Q: What chemical problem does this site pose?

A: The target, an S1 motif domain-containing protein from Actinomycetes, mixes exposed hydrophobic side chains with glutamines, arginines and a glutamate. An antibody Fv must cover the greasy parts while giving the polar groups partners to replace water. The structures and verdicts here all come from computation, not from measured binding.

Q: What are the starting sequences?

A: The target is MSWTEFENTHTVGDIIEGVVAGTVPFGSWVEYLGVTGLVYQRQLPVGTTVSVRITNIDQDRQRFSLQEL

The starting Fv is VH: QVQLQQSGAELARPGASVKLSCKASGYTFTDHLINWVKQRTGQGLEWIGEIDPKYGITYYNEKFKGKATLTADKSSSTAYMQLSSLTSEDSAVYFCTRNADYDYYEGPIFAYWGQGTLVTVSA VL: QAVVTQESALTTSPGETVTLTCRSSTGAVTDRHYANWVQEKPDHLFTGLIGGTSDRLPGVPARFSGSLIGDKAALTITGAQTEDEAIYFCALLGEDPVVFGGGTKLTVL

Co-folded model of the target and the binder:
Amino acid sequence: MSWTEFENTHTVGDIIEGVVAGTVPFGSWVEYLGVTGLVYQRQLPVGTTVSVRITNIDQDRQRFSLQEL
Amino acid sequence: QVQLQQSGAELARPGASVKLSCKASGYTFTDHLINWVKQRTGQGLEWIGEIDPKYGITYYNEKFKGKATLTADKSSSTAYMQLSSLTSEDSAVYFCTRNADYDYYEGPIFAYWGQGTLVTVSA
Amino acid sequence: QAVVTQESALTTSPGETVTLTCRSSTGAVTDRHYANWVQEKPDHLFTGLIGGTSDRLPGVPARFSGSLIGDKAALTITGAQTEDEAIYFCALLGEDPVVFGGGTKLTVL
């Protein structure tokens, strides 16, 4: 899925399922259909499938933020 | 109100260990990270590491691996840092911090701070 | 490890605009560093101000703003006040993987 496709098919509040791809001190990267979002300020177990809510889509920076359910 | 109440000052000998505590209140303990920061007298800040209390998952500054061990007790809403094999280089004030709420923005990771715990290591 | 450099001291006056900067030894500071700004007042009274480059913590006065200026993160105080006299630290996330700057002592005279 391209960023343009993601942006056109998703909105803040949507619930998605993704796989935790890695962590950094400021959060966890979640892989979803070829795009990567950030669960900000949460350390999730790498390799697990998580249900997350889209909390922000930053069109200018081409990134989106997530919150674990 | 978010509050982080840290344990009292520690006086220790070289080679000993100390365990510092950080009791959280005013929020759901497992919803937020706890970070630990070192400040030596007259010096800047060093990030030690963090713990996600929900999962017990830690992330350390490489410099502090083997020195610091971070744990959390969900039942008491308390985060801990153990410092082992103490030397005079470990004499400092140690802070725990919590990240900002993240409903609609990406606020600071170092938002709310405890009062600090002085650790003094002397022969 | 990356070295994060700040001005060691700056002096301003009440009502003036002052900008503190935060530079990385490894290259340009970008939004991927999620720059944080923290205020320290006596005695070890720390308060988070800004994260994610520009996102102000609720309750922090609007005169504090964060941005990228050239290759640096910046904290701007528009209309400085005497109570803004403090030490200000930046932290860059994504560098080793968190590095604080040395701190800027701001004097307001």

Numbering is sequential along each chain. Binder residues are marked VH or VL; all others are the target's.

Q: What happens with VH Ala100 to Asp, VH Tyr102 to Trp, VH Asp103 to Tyr and VL Tyr34 to Leu?

A: The mutant comes out behind the starting design in the prediction. No reliable pose emerges. Leucine cannot reproduce VL Tyr34's hydrogen bond to Arg63, but the three CDR-H3 mutations could equally be responsible.

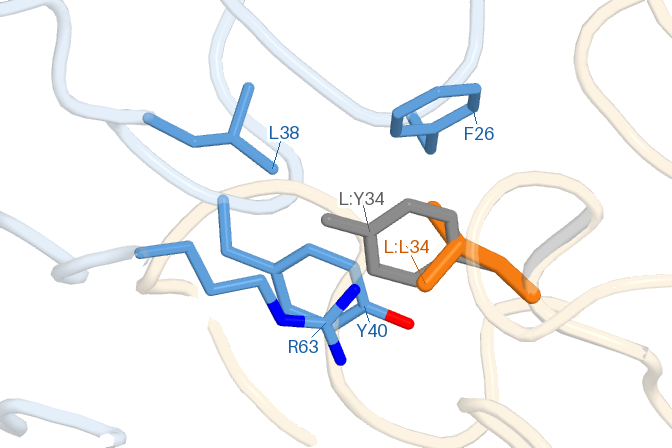
VL Tyr34 to Leu is overlaid on the earlier pose by Phe26, Leu38, Tyr40 and Arg63, with the old side chain gray, the new orange and the target blue. The close-ups each come from a single predicted structure, whose polar contacts are dashed; the discussion ignores those that don't recur across predictions.

Q: And VL Pro97 to Ala, in CDR-L3?

A: Predicted affinity increases greatly, making this the current lead. Proline packs against Pro25, whereas alanine only grazes it, and VH Gly107 loses a backbone hydrogen bond to Gln41. Those contacts do not explain the gain; removing proline's rigid ring may let the loop settle better.

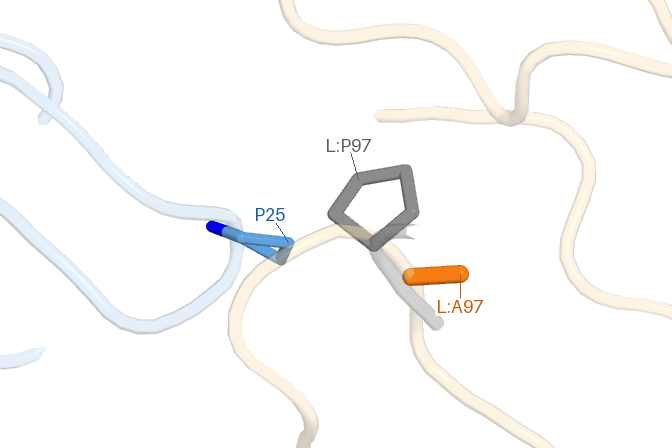
VL Pro97 to Ala is shown beside Pro25.

Q: What about VH Asp31 to Thr, VH Ile57 to Trp, VL Asp31 to Glu and VL Tyr34 to Glu?

A: The modelled interface deteriorates sharply. The pose becomes uncertain. Tryptophan may be too bulky where VH Ile57 lies against Gln43, Leu44 and Pro45, and glutamate brings charge to VL Tyr34's place near Phe26 and Leu38. Neither suspicion is tested alone.

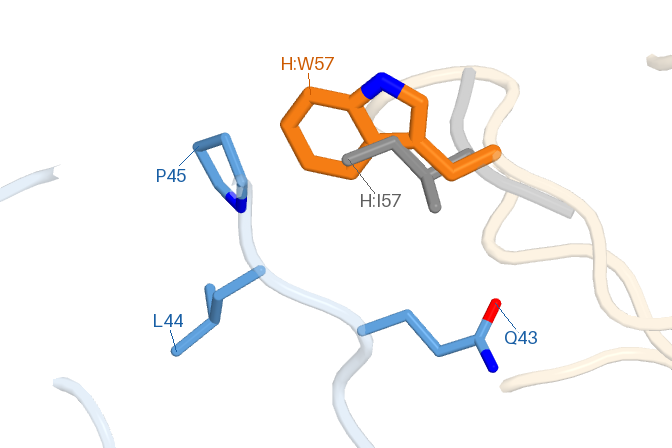
VH Ile57 to Trp appears with Gln43, Leu44 and Pro45.

Q: How do VH Tyr55 to Ser and VL Glu95 to Gln fare?

A: They are far inferior by the score. In CDR-H2, VH Tyr55 covers Leu44 and Pro45 and hydrogen-bonds to Glu68; little serine merely brushes Gln43. VH Lys54 also loses its salt bridge to Glu68. Since VL Glu95 has little contact to lose, the missing tyrosine is the likelier cause.

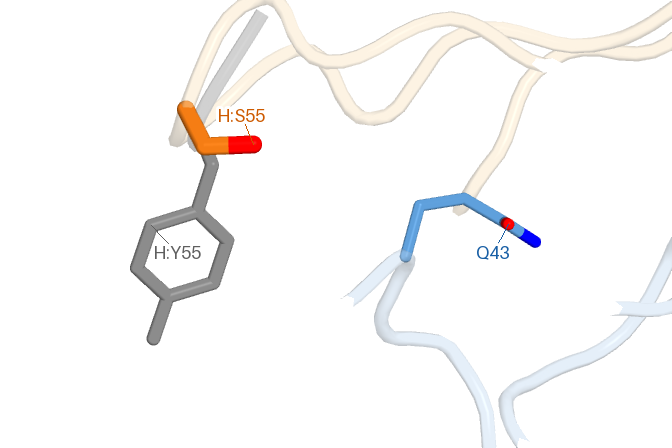
VH Tyr55 to Ser is shown by Gln43, with the old binder overlaid on the new pose.

Q: And VH Lys54 to Arg?

A: Predicted binding is essentially unchanged, so the current lead stays. Arginine keeps the salt bridge to Glu68 and adds packing against Arg42, but brings two positive charges close together. The effects may cancel.

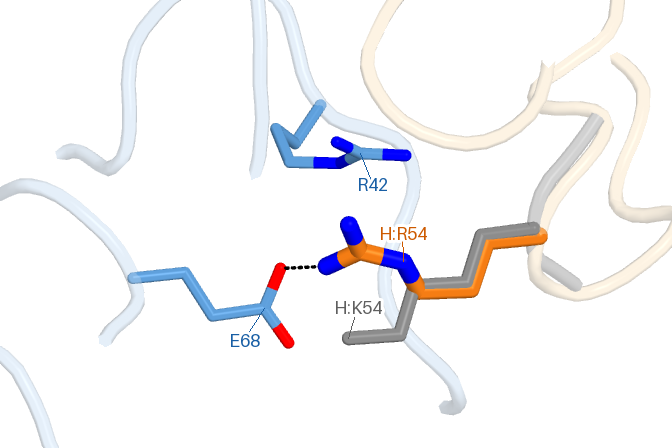
VH Lys54 to Arg appears with Arg42 and Glu68.

Q: What of VH Glu50 to Gly, VH Asp52 to Glu, VH Asn99 to Val and VL Asp31 to Ala?

A: Together they are predicted to weaken binding. Glycine abandons VH Glu50's contacts with Pro25 and Gln43, and alanine leaves Arg61. Valine packs against Tyr40 and Gln41, and VH Glu52 retains the salt bridge to Arg42. However, the pose shifts, breaking the bonds from VH Thr30 to Arg42 and VH Lys54 to Glu68. Keeping a charge need not preserve the surrounding geometry.

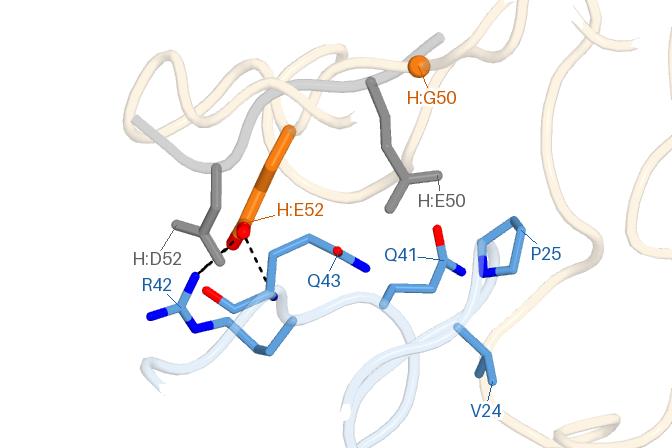
VH Asp52 to Glu and VH Glu50 to Gly are shown with Val24, Pro25, Gln41, Arg42 and Gln43.

Q: Suppose VH Thr30 goes to Tyr, VH His32 to Thr, VH Leu33 to Asp and VL Leu93 to Ser?

A: Predicted affinity decreases steeply. The binder shifts, and Arg42 loses its hydrogen bond with the backbone at VH position 30, its packing with VH Leu33 and its salt bridge with VH Asp52. Remodelling CDR-H1 plausibly dismantles this cradle, though the VL mutation may contribute.

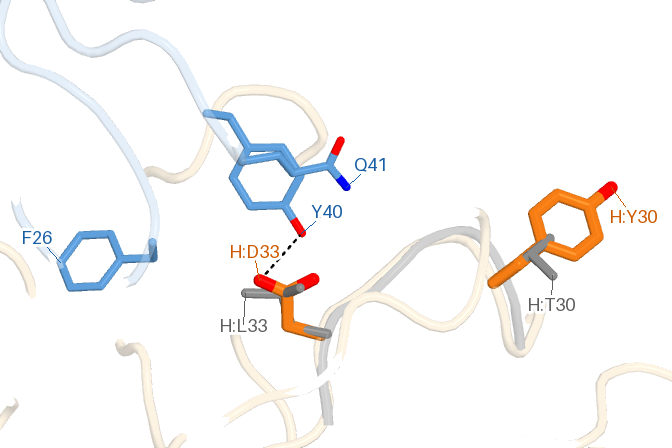
VH Leu33 to Asp and VH Thr30 to Tyr appear with Phe26, Tyr40 and Gln41, the old binder overlaid on the new pose.

Q: And VH Asp52 to Asn, VH Glu106 to Leu, VL Tyr34 to Thr and VL Glu95 to Tyr?

A: This mutant comes out far behind in the prediction. It has no dependable pose. Neutral asparagine cannot form the salt bridge to Arg42, and leucine cannot replace VH Glu106's hydrogen bond to Ser65, but the causes are inseparable.

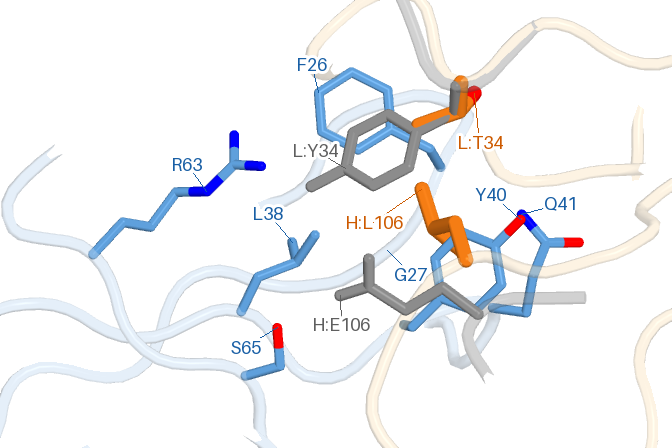
VH Glu106 to Leu and VL Tyr34 to Thr are overlaid on the earlier pose near Phe26, Leu38, Tyr40, Arg63 and Ser65.

Q: What about VH Tyr59 to Val, VH Tyr102 to Ala, VL Tyr34 to Gln and VL Leu93 to His?

A: They are predicted to weaken binding greatly. The model cannot place the binder with confidence. The original side chains cover Val24, Pro25, Phe26 and Tyr40, so removing three aromatic rings and a leucine together may sacrifice too much packing.

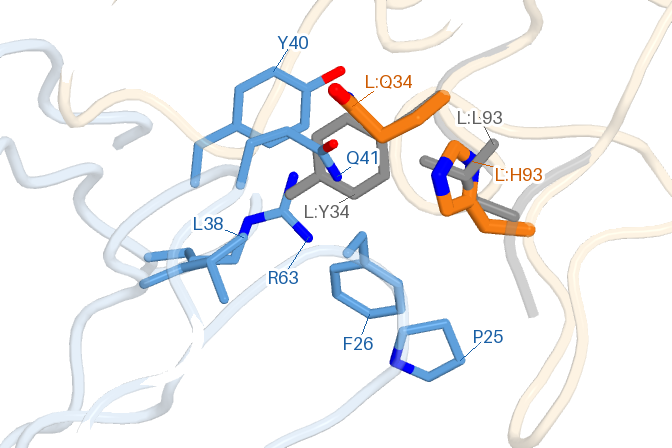
VL Tyr34 to Gln and VL Leu93 to His are overlaid on the earlier pose near Pro25, Phe26, Leu38, Tyr40 and Arg63.

Q: How about VH Asp31 to Lys with VH Asp52 to Asn?

A: By the score, the pair is far inferior. The pose is unresolved. Both aspartates engage Arg42, VH Asp31 through a backbone hydrogen bond. Removing two negative charges and adding a positive one probably makes this region unwelcoming to arginine.

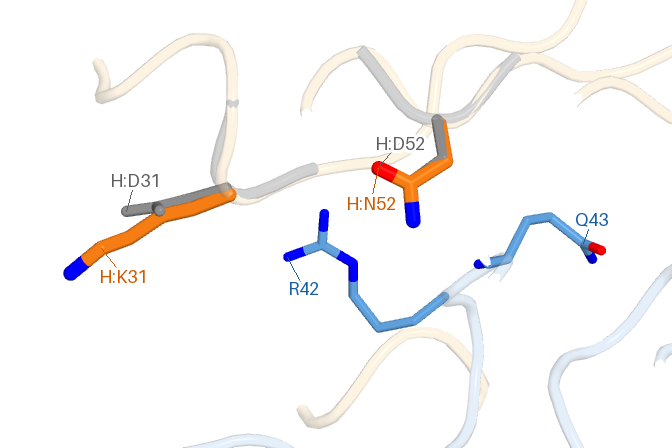
VH Asp52 to Asn and VH Asp31 to Lys are overlaid on the earlier pose by Arg42 and Gln43.

Q: And VH Thr30 to Asp with VH Asn99 to Gln?

A: The modelled interface deteriorates badly. Both positions keep their contacts, with Arg42 and Gln41 respectively, while VH Glu50 stops packing against Gln43 and VH Ile57 against Leu44. These small changes hardly explain so large a drop.

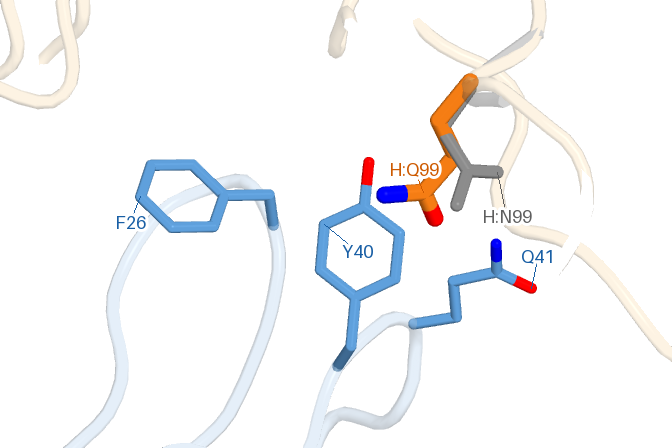
VH Asn99 to Gln appears with Phe26, Tyr40 and Gln41, the old binder overlaid on the new pose.

Q: What follows from VH Asp52 to Thr, VH Asn99 to Gln, VH Ile109 to Asn and VL Asp96 to Ser?

A: Predicted affinity decreases. Threonine hydrogen-bonds to Gln43 but forms no salt bridge with Arg42, which also loses VH Thr30 and VH Leu33. Both mutated CDR-H3 residues leave Gln41 for Phe26. The new contacts apparently fail to compensate.

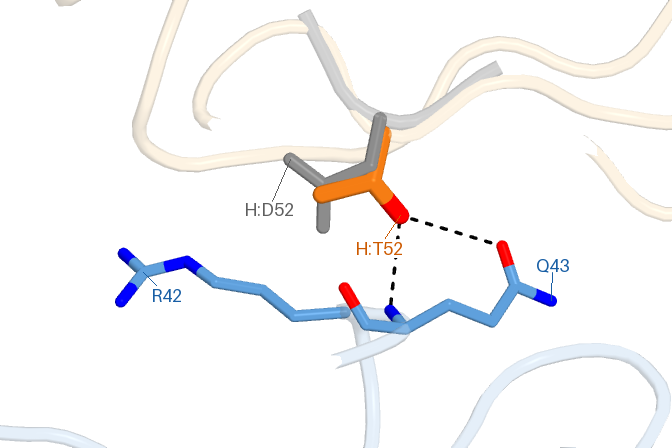
VH Asp52 to Thr is shown with Arg42 and Gln43.

Q: And VH Asp52 to Thr with VH Lys54 to Trp?

A: That combination falls far behind in the prediction. No trustworthy pose remains. It removes the charges behind both CDR-H2 salt bridges, to Arg42 and Glu68, which probably help position the loop.

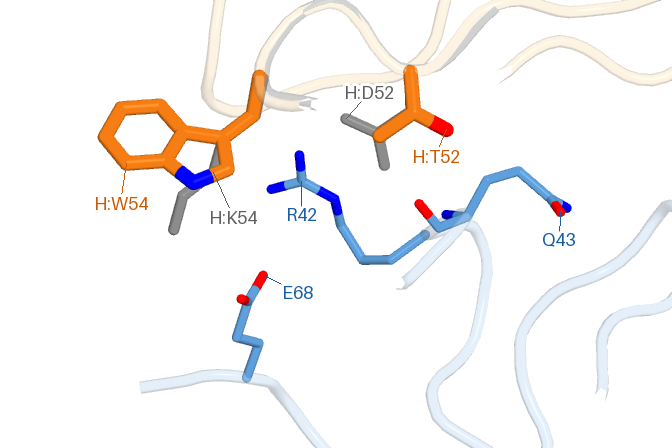
VH Asp52 to Thr and VH Lys54 to Trp are overlaid on the earlier pose with Arg42, Gln43 and Glu68.

Q: What does VH His32 to Trp do?

A: It is predicted to weaken binding. Histidine scarcely reaches Arg42, while tryptophan packs against Gln41. But the pose moves, separating VH Trp47 from Pro25, VH Leu33 from Arg42 and VH Lys54 from Glu68. The larger ring seems to gain its contact at the expense of others.

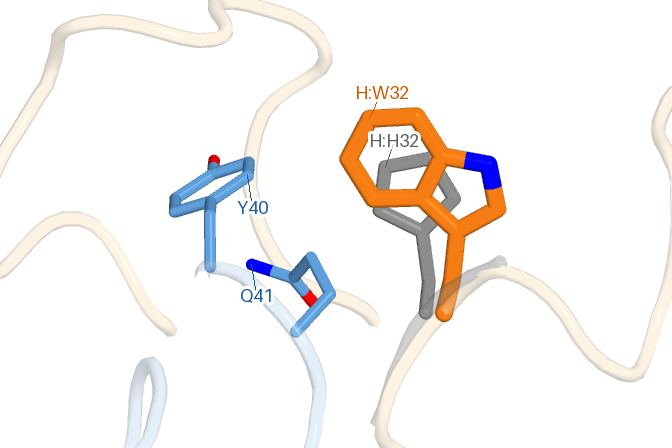
VH His32 to Trp appears with Tyr40 and Gln41, the old binder overlaid on the new pose.

Q: What about VH Glu50 to Val, VH Lys54 to Arg, VH Tyr105 to Ser and VL Tyr34 to Gln?

A: The modelled interface improves, and this becomes the current lead. Valine keeps the packing against Pro25 but loses the hydrogen bond to Gln43; it may help by sparing a charge from burial. VH Arg54 still pairs with Glu68, and VH position 105 has no steady contact either way. VL Gln34 retains only Phe26, so the tyrosine is dispensable here. No single mutation can take the credit.

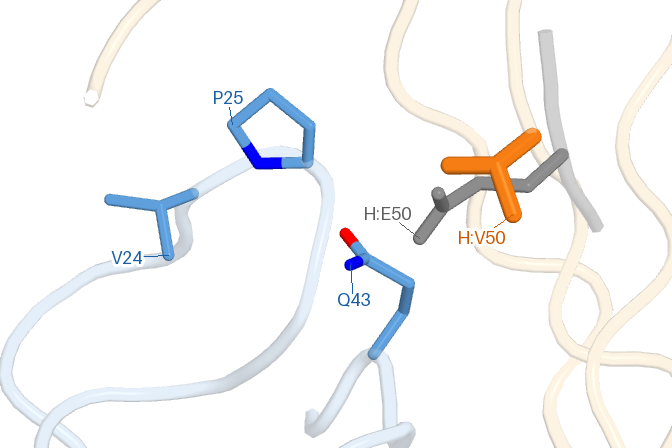
VH Glu50 to Val is shown with Val24, Pro25 and Gln43.

Q: And VH Asn99 to Ser?

A: Predicted affinity decreases sharply. Serine trades asparagine's packing against Gln41 for a hydrogen bond to it. Asparagine's size and shape may suit this spot, since the valine and glutamine mutants also score worse, although those carry other mutations.

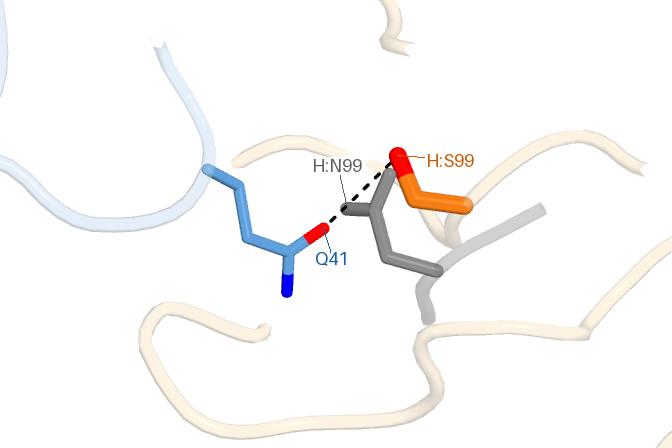
VH Asn99 to Ser appears beside Gln41.

Q: How do VL Arg32 to Ile and VL Gln34 to Arg fare?

A: They come out ahead in the prediction and become the current lead. Isoleucine removes a positive charge near Arg63, plausibly easing repulsion, while VL Arg34 keeps the packing against Phe26. VH Tyr104 gains contact with Val12, and VH Gly107 regains a backbone hydrogen bond to Tyr40. Either mutation could be responsible.

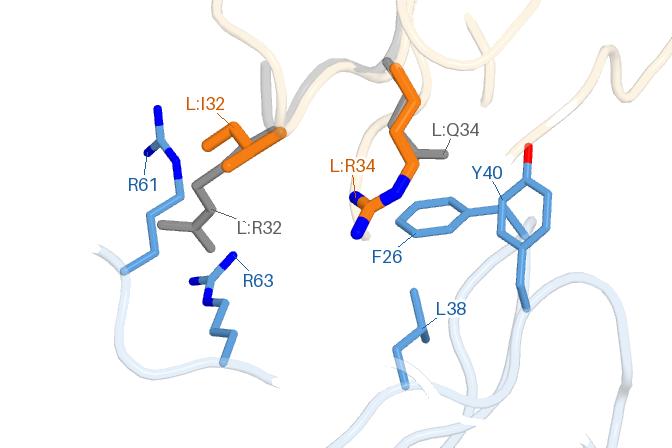
VL Gln34 to Arg and VL Arg32 to Ile are shown with Phe26, Leu38, Tyr40, Arg61 and Arg63.

Q: And VH Tyr55 to Phe with VH Tyr59 to Leu?

A: The mutant is much inferior by the score. Its placement is unreliable. Phenylalanine lacks the hydroxyl that bonds to Glu68, and leucine offers less surface than the ring covering Thr23, Val24 and Pro25. Either loss could matter.

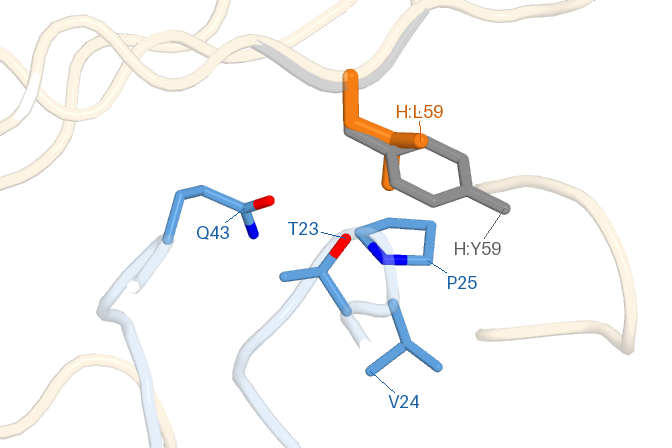
VH Tyr59 to Leu is overlaid on the earlier pose with Thr23, Val24, Pro25 and Gln43.

Q: Which design is best overall?

A: The current lead, carrying VH Val50, VH Arg54, VH Ser105, VL Ile32, VL Arg34 and VL Ala97. It is far superior to the start by the score, with a confidently modelled interface.

Its sequence is VH: QVQLQQSGAELARPGASVKLSCKASGYTFTDHLINWVKQRTGQGLEWIGVIDPRYGITYYNEKFKGKATLTADKSSSTAYMQLSSLTSEDSAVYFCTRNADYDYSEGPIFAYWGQGTLVTVSA VL: QAVVTQESALTTSPGETVTLTCRSSTGAVTDIHRANWVQEKPDHLFTGLIGGTSDRLPGVPARFSGSLIGDKAALTITGAQTEDEAIYFCALLGEDAVVFGGGTKLTVL

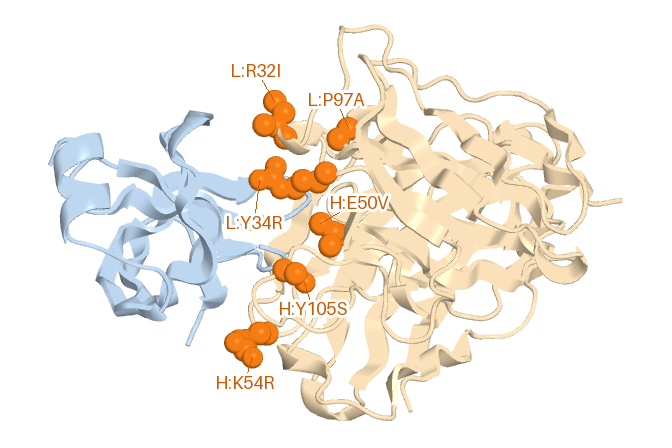
The final complex shows the target pale blue, the binder pale orange and the mutated side chains as orange spheres.

Q: What does this target want from a binder?

A: The predictions favor an acidic VH Asp52 facing Arg42, supported by VH Leu33 and the CDR-H1 backbone, and a positive side chain at VH position 54 for Glu68. They favor tyrosines at VH positions 55 and 59, with VH Ile57, over the Leu44–Pro45 and Thr23–Pro25 patches, and VH Asn99 against Gln41. Alanine is preferred to proline at VL position 97, while Phe26 accepts several partners at VL position 34.

They argue against extra bulk at VH position 32, serine at VH position 99 and, less directly, removing the CDR-H2 salt bridges or leaving a positive charge at VL position 32. Most of these preferences rest on combined mutations, so they remain inferences.